# Antibody Fv design against glycine cleavage system H protein

The target was the lipoyl-binding domain of glycine cleavage system H protein from *Gloeobacter violaceus*.

Target sequence: TVVVGVTSYAVDQLGDIVFVSLPEEGDRINRGDSFGSIESVKAVEELYAPLSGTVLSVNTVAVEDPALIGSDPYGDGWLIKVR

Starting Fv, numbered sequentially along each chain: VH: QLQLQESGPGLVKPSETLTLTCTVSGGSSSSSYYRSVWIRQPPGKGLEWIGHISQFGITIYNPSLKSRVTVSVDTSKNQFSLKLNSVAATDTALYYCARDPINDGYFPIAIWGQGTLVTVSS VL: QSALTQPASVSGSPGQSITISCTGTSSFKSANNRYSWYQQHPGKAPELMIYKRSKRHSGVSDRFSGSKSGNTASLTISGLQAEDEADYYCSSDADAHYAVFGGGTKLTVL

The predicted pose of the binder on its target:
């Protein structure tokens, strides 16, 4: 199982995160393709899959409170878990 | 409930610039983040998404229109606007403004204006 | 030409179930959870019916349901009624940046 998130470097470049769109459990993602999007007060960026696999879980807490991604990118601010 | 009303000219000459304004009125939004959207529909044809602007001023446009379109916001007047340059007969359409609020990590276009017909003719 | 293809028309009789399809081209990406469906009666603005693939917007009858299989989203209307006669549009994101509408489907209730 692989946990996918954004780096603190990406958070610094984005600024305050206000929106994230993520796939659902069971969705297939392919390396190099967009699996979602992230929007801050400064920019909108696509989230590109680092590997291929099936989405096991989605961080619904982060979807409801996107600021979590910026404040805790390596902890509670994860995005998806992939098999 | 939020209400949206389009305003602007009904007739524009070819090669000129179309400017439309959407006035937002009514109660509080159920969403803390939203996008303000323009969509059009040529007579007897389908819907075409033109673009949107976030409450922070970030714009995204339909690639086929991007070179001619500008969407802007005036928060002091609760308005947002569409400017479409160099219009032609194919720009004749019913123009809608709309609101795209956050809903469970998705932007459904839930709130629509009534639409205003713009005809491009000499 | 839209990246989302819908049939031009469908028809059914009162009480029947019908399904309207919305198929993305092979190059269409980022459509996973972002399908929505709009109903438009003549002379009226479109109204949101289904979003997030299958979630009904507030006030929408449970006769309307949405689903997805592969790159095809479907709107199913059960217990067809005369007032369901309208144009129906699917929508989804293209490349996670901008929205695309399908070409629309005219539903006729016979």
């Amino acid at each position: 199982t692989v946990v996918v998130g954004v780096t603190s470097y990406a958070v610094d470049q984005l600024g305050d995160i206000v929106f994230v769109s993520l796939p659902e459990e069971g969705d297939r993602i392919n390396r190099g393709d967009s699996f979602g999007s992230i929007e801050s007060v400064k920019a909108v960026e696509e989230l590109y899959a680092p590997l291929s696999g099936t989405v096991l879980s989605v961080n619904t807490v982060a979807v409801e409170d996107p600021a979590l991604i910026g404040s805790d990118p390596y902890g509670d601010g994860w995005l998806i878990k992939v098999r | 409930q939020l209400q949206l009303q389009e305003s602007g000219p009904g007739l524009v000459k070819p090669s000129e610039t179309l400017t439309l304004t959407c006035t937002v009125s009514g109660g509080s939004s159920s969403s803390s983040y939203y996008r303000s959207v323009w969509i059009r529909q040529p007579p007897g044809k389908g819907l075409e998404w033109i673009g949107h602007i976030s409450q922070f001023g970030i714009t995204i446009y339909n690639p086929s229109l991007k070179s001619r379109v500008t969407v802007s916001v005036d928060t002091s007047k609760n308005q947002f606007s569409l400017k479409l340059n160099s219009v032609a007969a194919t720009d004749t359409a019913l123009y809608y403004c709309a609101r795209d609020p956050i809903n469970d990590g998705y932007f459904p276009i839930a709130i629509w204006g009534q639409g205003t017909l713009v005809t491009v003719s000499s | 030409q839209s990246a989302l293809t819908q049939p031009a028309s469908v028809s059914g009789s009162p009480g029947q179930s019908i399904t309207i399809s919305c198929t993305g081209t092979s190059s269409f990406k980022s459509a996973n959870n972002r399908y929505s469906w709009y109903q438009q009666h003549p002379g009226k603005a479109p109204e949101l019916m289904i979003y997030k693939r299958s979630k009904r917007h507030s006030g929408v009858s449970d006769r309307f349901s949405g689903s997805k299989s592969g790159n095809t989203a479907s709107l199913t209307i059960s217990g067809l009624q005369a007032e369901d006669e309208a144009d129906y549009y699917c929508s989804s994101d293209a490349d996670a940046h901008y929205a695309v509408f399908g070409g629309g489907t005219k539903l006729t209730v016979l």

All structures and binding effects described here were computed, not measured.

## Trial 1: VH Tyr106 and Phe107

CDR-H3 received aspartate in place of VH Tyr106 and serine in place of VH Phe107. The tyrosine had grazed target Phe19, while the phenylalanine had rested against it. The pair came out slightly ahead in the prediction and became the reference, the design on which subsequent trials were built. Asp106 still grazed that ring and Ser107 lay against it, suggesting that aromatic bulk was unnecessary here. The contacts did not explain the gain, and neither substitution was tested alone.

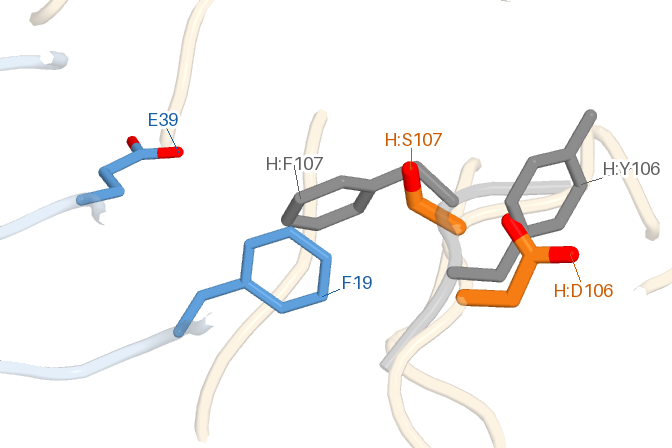
Aspartate and serine in place of VH Tyr106 and Phe107, with target Phe19 and Glu39 (old side chains gray, new ones orange, target residues blue). Dashes in these pictures mark polar contacts in a single prediction; the text goes by what most predictions agree on, which may be fewer bonds.

## Trial 2: VH Phe56 and VL Asp93

This trial put tyrosine in place of VH Phe56, which contacted target Val18 and Val41 from CDR-H2, and leucine in place of VL Asp93, a CDR-L3 residue without a lasting target contact. Predicted binding was about the same, so the reference stayed. Tyr56 kept both valine contacts, probably because the ring was preserved, and Leu93 found no steady partner.

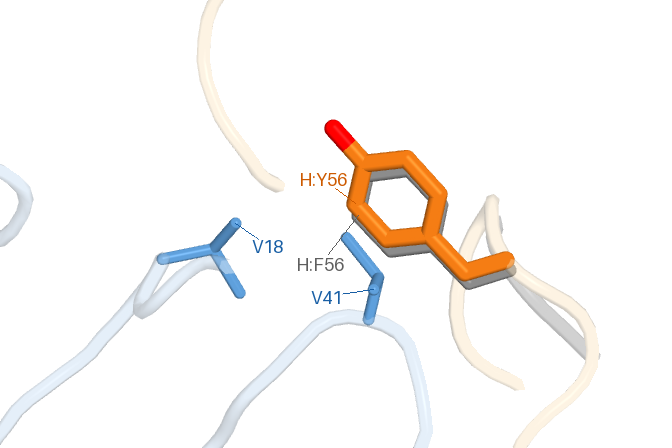
Tyrosine in place of VH Phe56, with target Val18 and Val41.

## Trial 3: VH Phe56

Tyrosine in place of VH Phe56, beside the same two valines, was next tried alone. It was predicted to be harmless but was not adopted. Both contacts persisted, and VL His97 gained a hydrogen bond to target Ser37. The added hydroxyl apparently offered this nonpolar patch little.

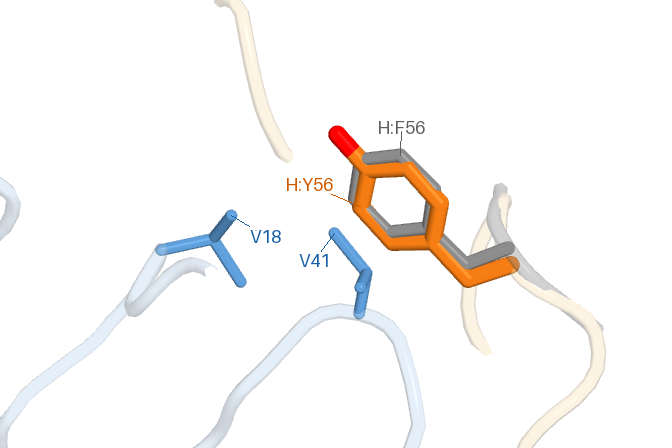
Tyrosine in place of VH Phe56, beside target Val18 and Val41.

## Trial 4: VH Ile58

CDR-H2 took valine in place of VH Ile58, which lay against target Lys42 and Ala43. The variant came out level in the prediction, leaving the reference unchanged. Valine reached both residues, so the extra carbon seemed dispensable. Elsewhere, VL His97 gained a hydrogen bond to the backbone of target Glu46, and VH Tyr33 lost its packing against target Glu39.

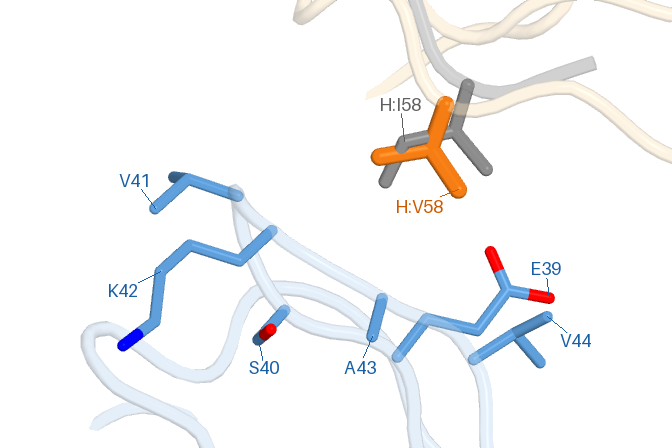
Valine in place of VH Ile58, with target Glu39 through Val44.

## Trial 5: VH Asp104

Glycine was introduced in place of VH Asp104, a CDR-H3 residue that only brushed target Val63. The substitution was neutral in silico and was not kept. Glycine made the same marginal contact. The salt bridge between VL Lys29 and target Asp33 disappeared, which suggested that it contributed little.

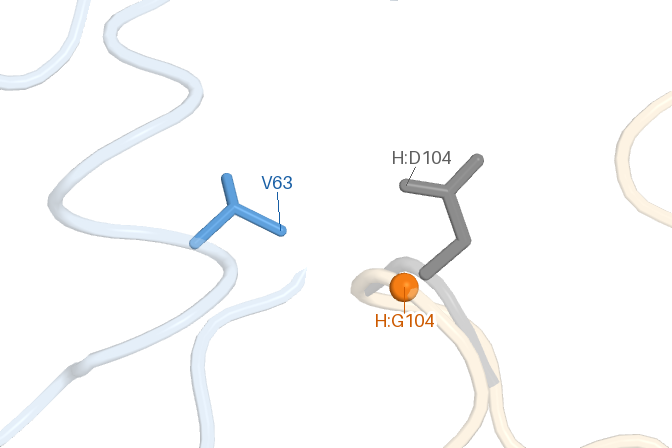
Glycine in place of VH Asp104, with target Val63.

## Trial 6: VH Tyr33 and Ser54

Histidine in place of VH Tyr33 was combined with asparagine in place of VH Ser54. From CDR-H1, the tyrosine had contacted target Val18, Phe19 and Glu39 and hydrogen-bonded to the glutamate, which the CDR-H2 serine only skimmed. The variant was predicted to bind worse and was dropped.

Asn54 formed a hydrogen bond to target Glu39, but His33 retained only the valine contact. CDR-L1 also traded partners, losing its salt bridge and a hydrogen bond to target Ser21 while VL Asn33 engaged target Leu22 and Pro23. The smaller, more polar ring probably covered the patch poorly, although this trial could not separate the two substitutions.

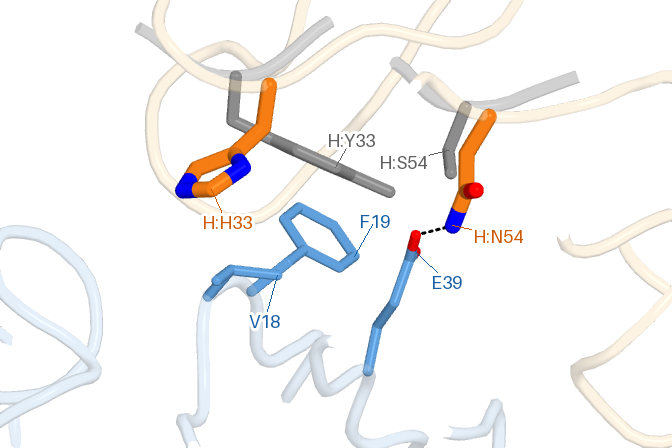
Histidine and asparagine in place of VH Tyr33 and Ser54, with target Val18, Phe19 and Glu39.

## Trial 7: VH Arg35 and VL His97

The substitutions were tyrosine in place of VH Arg35, which formed a salt bridge from CDR-H1 to target Glu39, and leucine in place of VL His97, which touched target Val44 and Glu46 from CDR-L3. Predicted binding hardly moved, and the reference stood.

Tyr35 lay against target Glu39 and hydrogen-bonded to it, while Leu97 met target Ser37 and Glu46. VH Tyr33 lost its hold on target Phe19 and Glu39, so gains and losses may have cancelled.

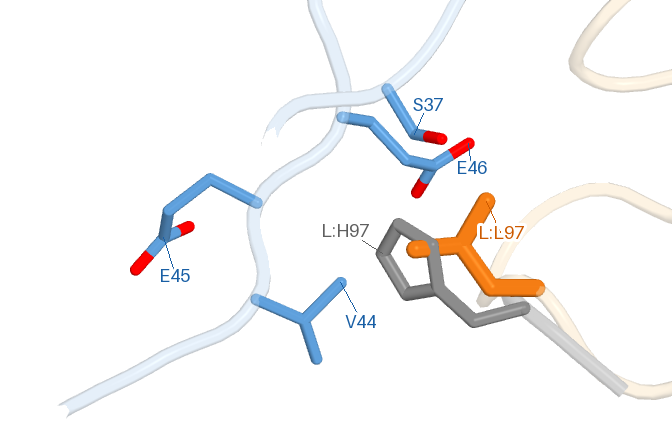
Leucine in place of VL His97, with target Ser37, Val44, Glu45 and Glu46.

## Trial 8: VH Tyr33

Aspartate was tested in place of VH Tyr33, whose ring spanned target Val18, Phe19 and Glu39. It was predicted to destabilize the complex severely and was discarded. The new side chain scarcely reached the valine, the binding pose shifted, and CDR-L1 contacts rearranged. Likely causes were the loss of nonpolar cover and a negative charge placed near target Glu39.

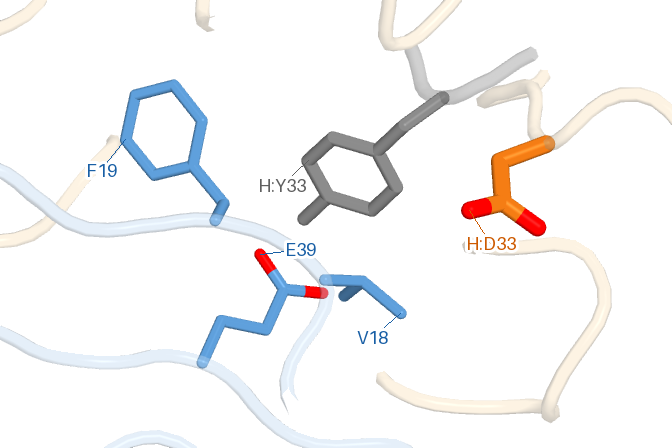
Aspartate in place of VH Tyr33, with target Val18, Phe19 and Glu39.

## Trial 9: VL Ala31 and Lys52

CDR-L1 received histidine in place of VL Ala31, and CDR-L2 asparagine in place of VL Lys52. The alanine had shared a backbone hydrogen bond with target Gly36, and the lysine had lightly touched target Glu24. The pair roughly tied with the reference in silico and was not retained.

His31 hydrogen-bonded to target Ser34, Ser37, Glu46 and the backbone of Gly36 and Ser37, while Asn52 bonded to target Glu24. These polar contacts may only have repaid the cost of displacing water.

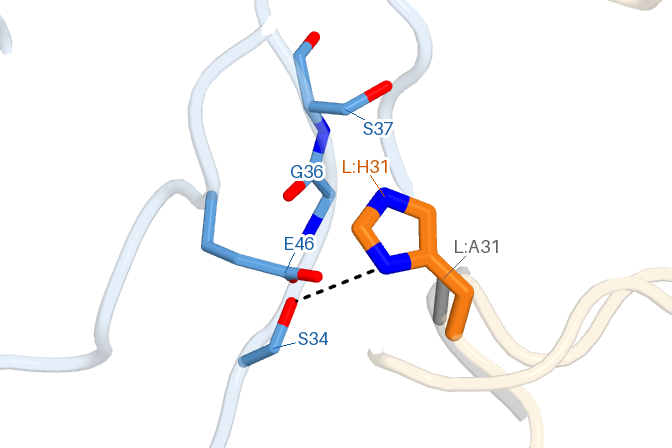
Histidine in place of VL Ala31, with target Ser34, Gly36, Ser37 and Glu46.

## Trial 10: VL Arg53 and Asp95

Lysine went in place of both VL Arg53, which formed salt bridges from CDR-L2 to target Glu24 and Asp27, and VL Asp95, which sat in CDR-L3 near the like-charged target Glu46. The prediction showed no clear difference, so neither was carried forward. Lys53 preserved both bridges, suggesting that either cation could serve. Lys95 touched target Glu46 without forming a salt bridge, and removing the apparent repulsion brought no net benefit in this pairing.

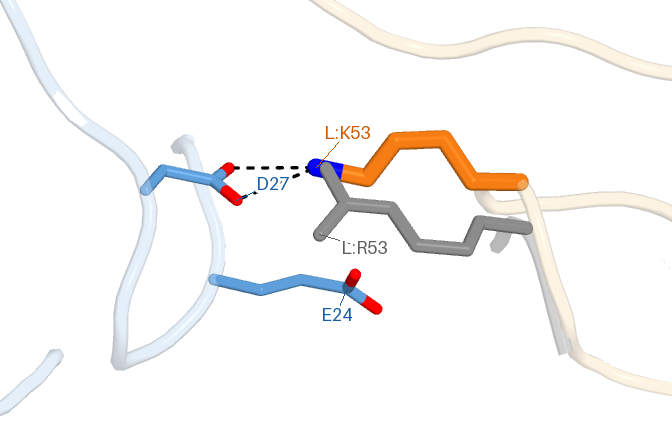
Lysine in place of VL Arg53, with target Glu24 and Asp27.

## Trial 11: VH Ile102

This trial used arginine in place of VH Ile102, a CDR-H3 contact for target Phe19. It was predicted to be neither helpful nor harmful, and isoleucine stayed. Arginine kept the contact, plausibly through its aliphatic stem, and also reached target Pro66. Meanwhile, VL Arg34 lost its hydrogen bond to the backbone of target Leu22.

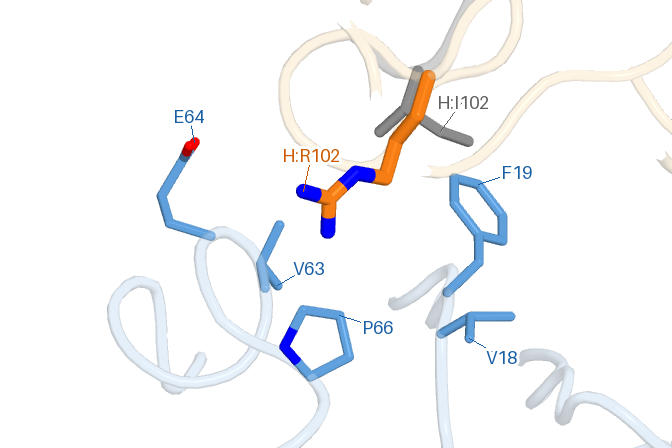
Arginine in place of VH Ile102, with target Val18, Phe19, Val63, Glu64 and Pro66.

## Trial 12: VH Phe56 and VL His97

Tyrosine in place of VH Phe56 returned alongside phenylalanine in place of VL His97. The old VH ring had touched target Val18 and Val41, and the VL ring target Val44 and Glu46. The variant was predicted to bind about equally well and was set aside. Both new rings kept those partners, consistent with conservative exchanges. Added packing elsewhere, including VH Pro101 against target Phe19, gave no evident advantage.

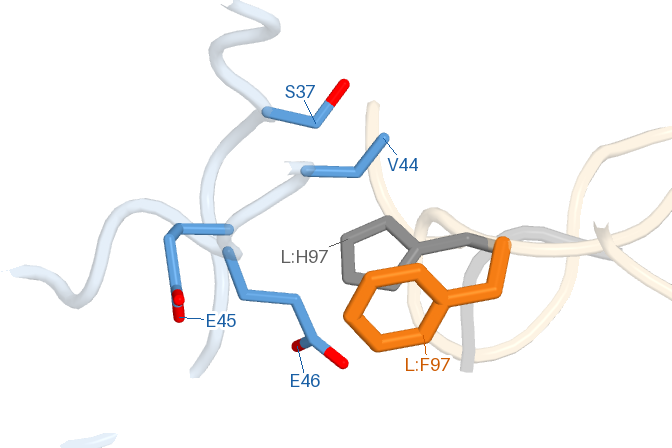
Phenylalanine in place of VL His97, with target Ser37, Val44, Glu45 and Glu46.

## Trial 13: VH Ile58

Tyrosine was tried in place of VH Ile58, the neighbor of target Lys42 and Ala43. It came out neither ahead nor behind in the prediction, and the reference held. The ring contacted target Ala43 and Val44, apparently trading one partner for another on a surface tolerant of different sizes.

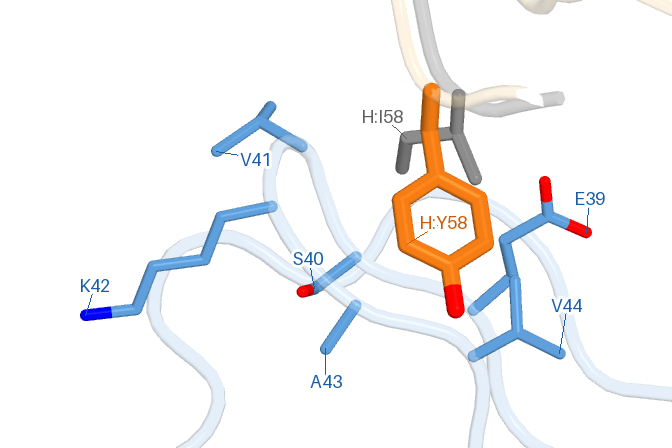
Tyrosine in place of VH Ile58, with target Glu39 through Val44.

## Trial 14: VH Tyr33

Phenylalanine in place of VH Tyr33 removed the hydroxyl from a side chain that had hydrogen-bonded to target Glu39. The substitution was predicted to be harmless, though it was not adopted. The ring still covered target Val18, Phe19 and Glu39 without that bond. Taken with the histidine and aspartate variants, this implied that the large nonpolar ring mattered more than the hydroxyl.

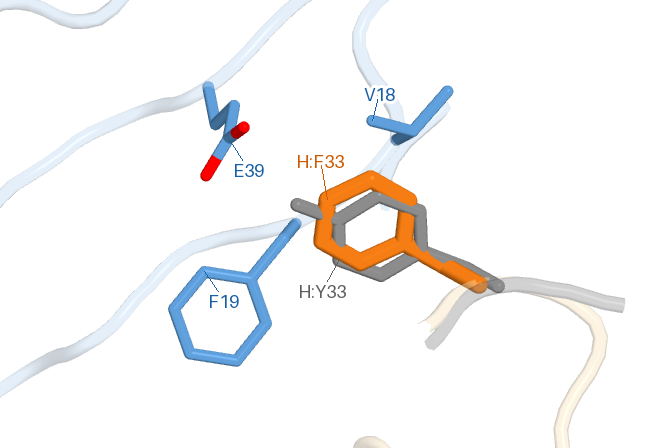
Phenylalanine in place of VH Tyr33, with target Val18, Phe19 and Glu39.

## Trial 15: VL Asn33

CDR-L1 took histidine in place of VL Asn33, which had made only glancing contact with target Asp27. The variant outperformed the reference in silico and replaced it. Histidine settled against the aspartate, and its broader polar ring may have suited this acidic region better.

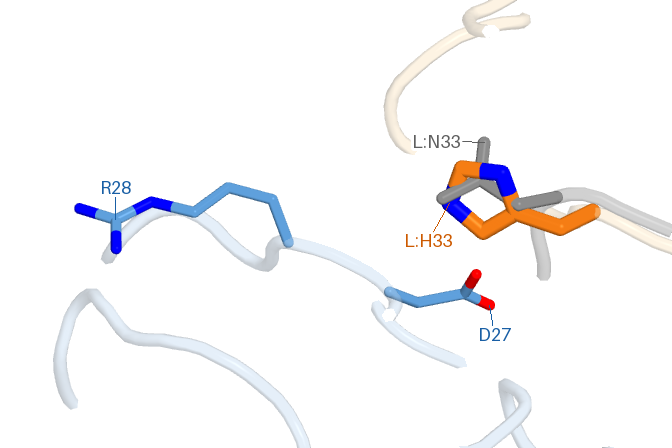
Histidine in place of VL Asn33, with target Asp27 and Arg28.

## Trial 16: VH Asn103

Leucine was put in place of VH Asn103, a CDR-H3 residue with no persistent target contact. The variant was predicted to bind better and became the reference. Leucine had no steady partner either, so the contacts did not explain the gain. An effect on loop shape was one possibility.

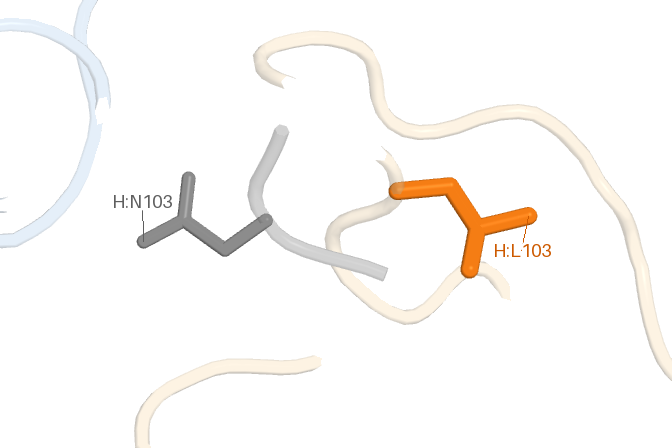
Leucine in place of VH Asn103, with the previous binder overlaid on the new pose and no target residue near enough to draw.

## Final design

The best design came from trial 16 and was predicted to bind far better than the start, with moderate confidence in the modelled interface. It carried VH Leu103, Asp106 and Ser107, plus VL His33.

Final sequence: VH: QLQLQESGPGLVKPSETLTLTCTVSGGSSSSSYYRSVWIRQPPGKGLEWIGHISQFGITIYNPSLKSRVTVSVDTSKNQFSLKLNSVAATDTALYYCARDPILDGDSPIAIWGQGTLVTVSS VL: QSALTQPASVSGSPGQSITISCTGTSSFKSANHRYSWYQQHPGKAPELMIYKRSKRHSGVSDRFSGSKSGNTASLTISGLQAEDEADYYCSSDADAHYAVFGGGTKLTVL

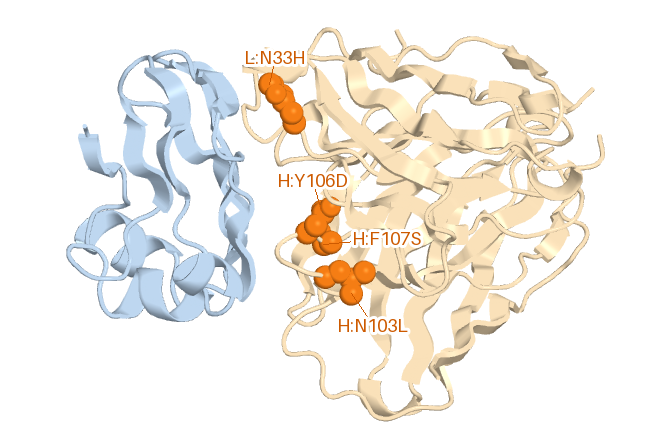
The final complex, with the target pale blue, the binder pale orange and the substituted side chains as orange spheres.

## What the target wanted from a binder

The predictions favored tyrosine or phenylalanine at VH 33, over target Val18, Phe19 and Glu39. Around it, they supported an aromatic ring at VH 56 for target Val18 and Val41, side chains with nonpolar surface at VH 58 and 102, and a hydrogen-bond donor such as arginine at VH 35 for target Glu39. In VL, a cation at position 53 paired with target Glu24 and Asp27, and polar residues at 32 and 34 bonded to target Ser21. Alanine sufficed at VL 31, against target Ile29 and Phe35, and at VL 96, against target Glu46.

The predictions also favored histidine at VL 33, leucine at VH 103 and, slightly, the VH Asp106 and Ser107 pair, although none was among the final model's main contacts. They argued against aspartate at VH 33, and less conclusively against histidine there. Extra hydrogen bonds alone did not ensure better predicted binding.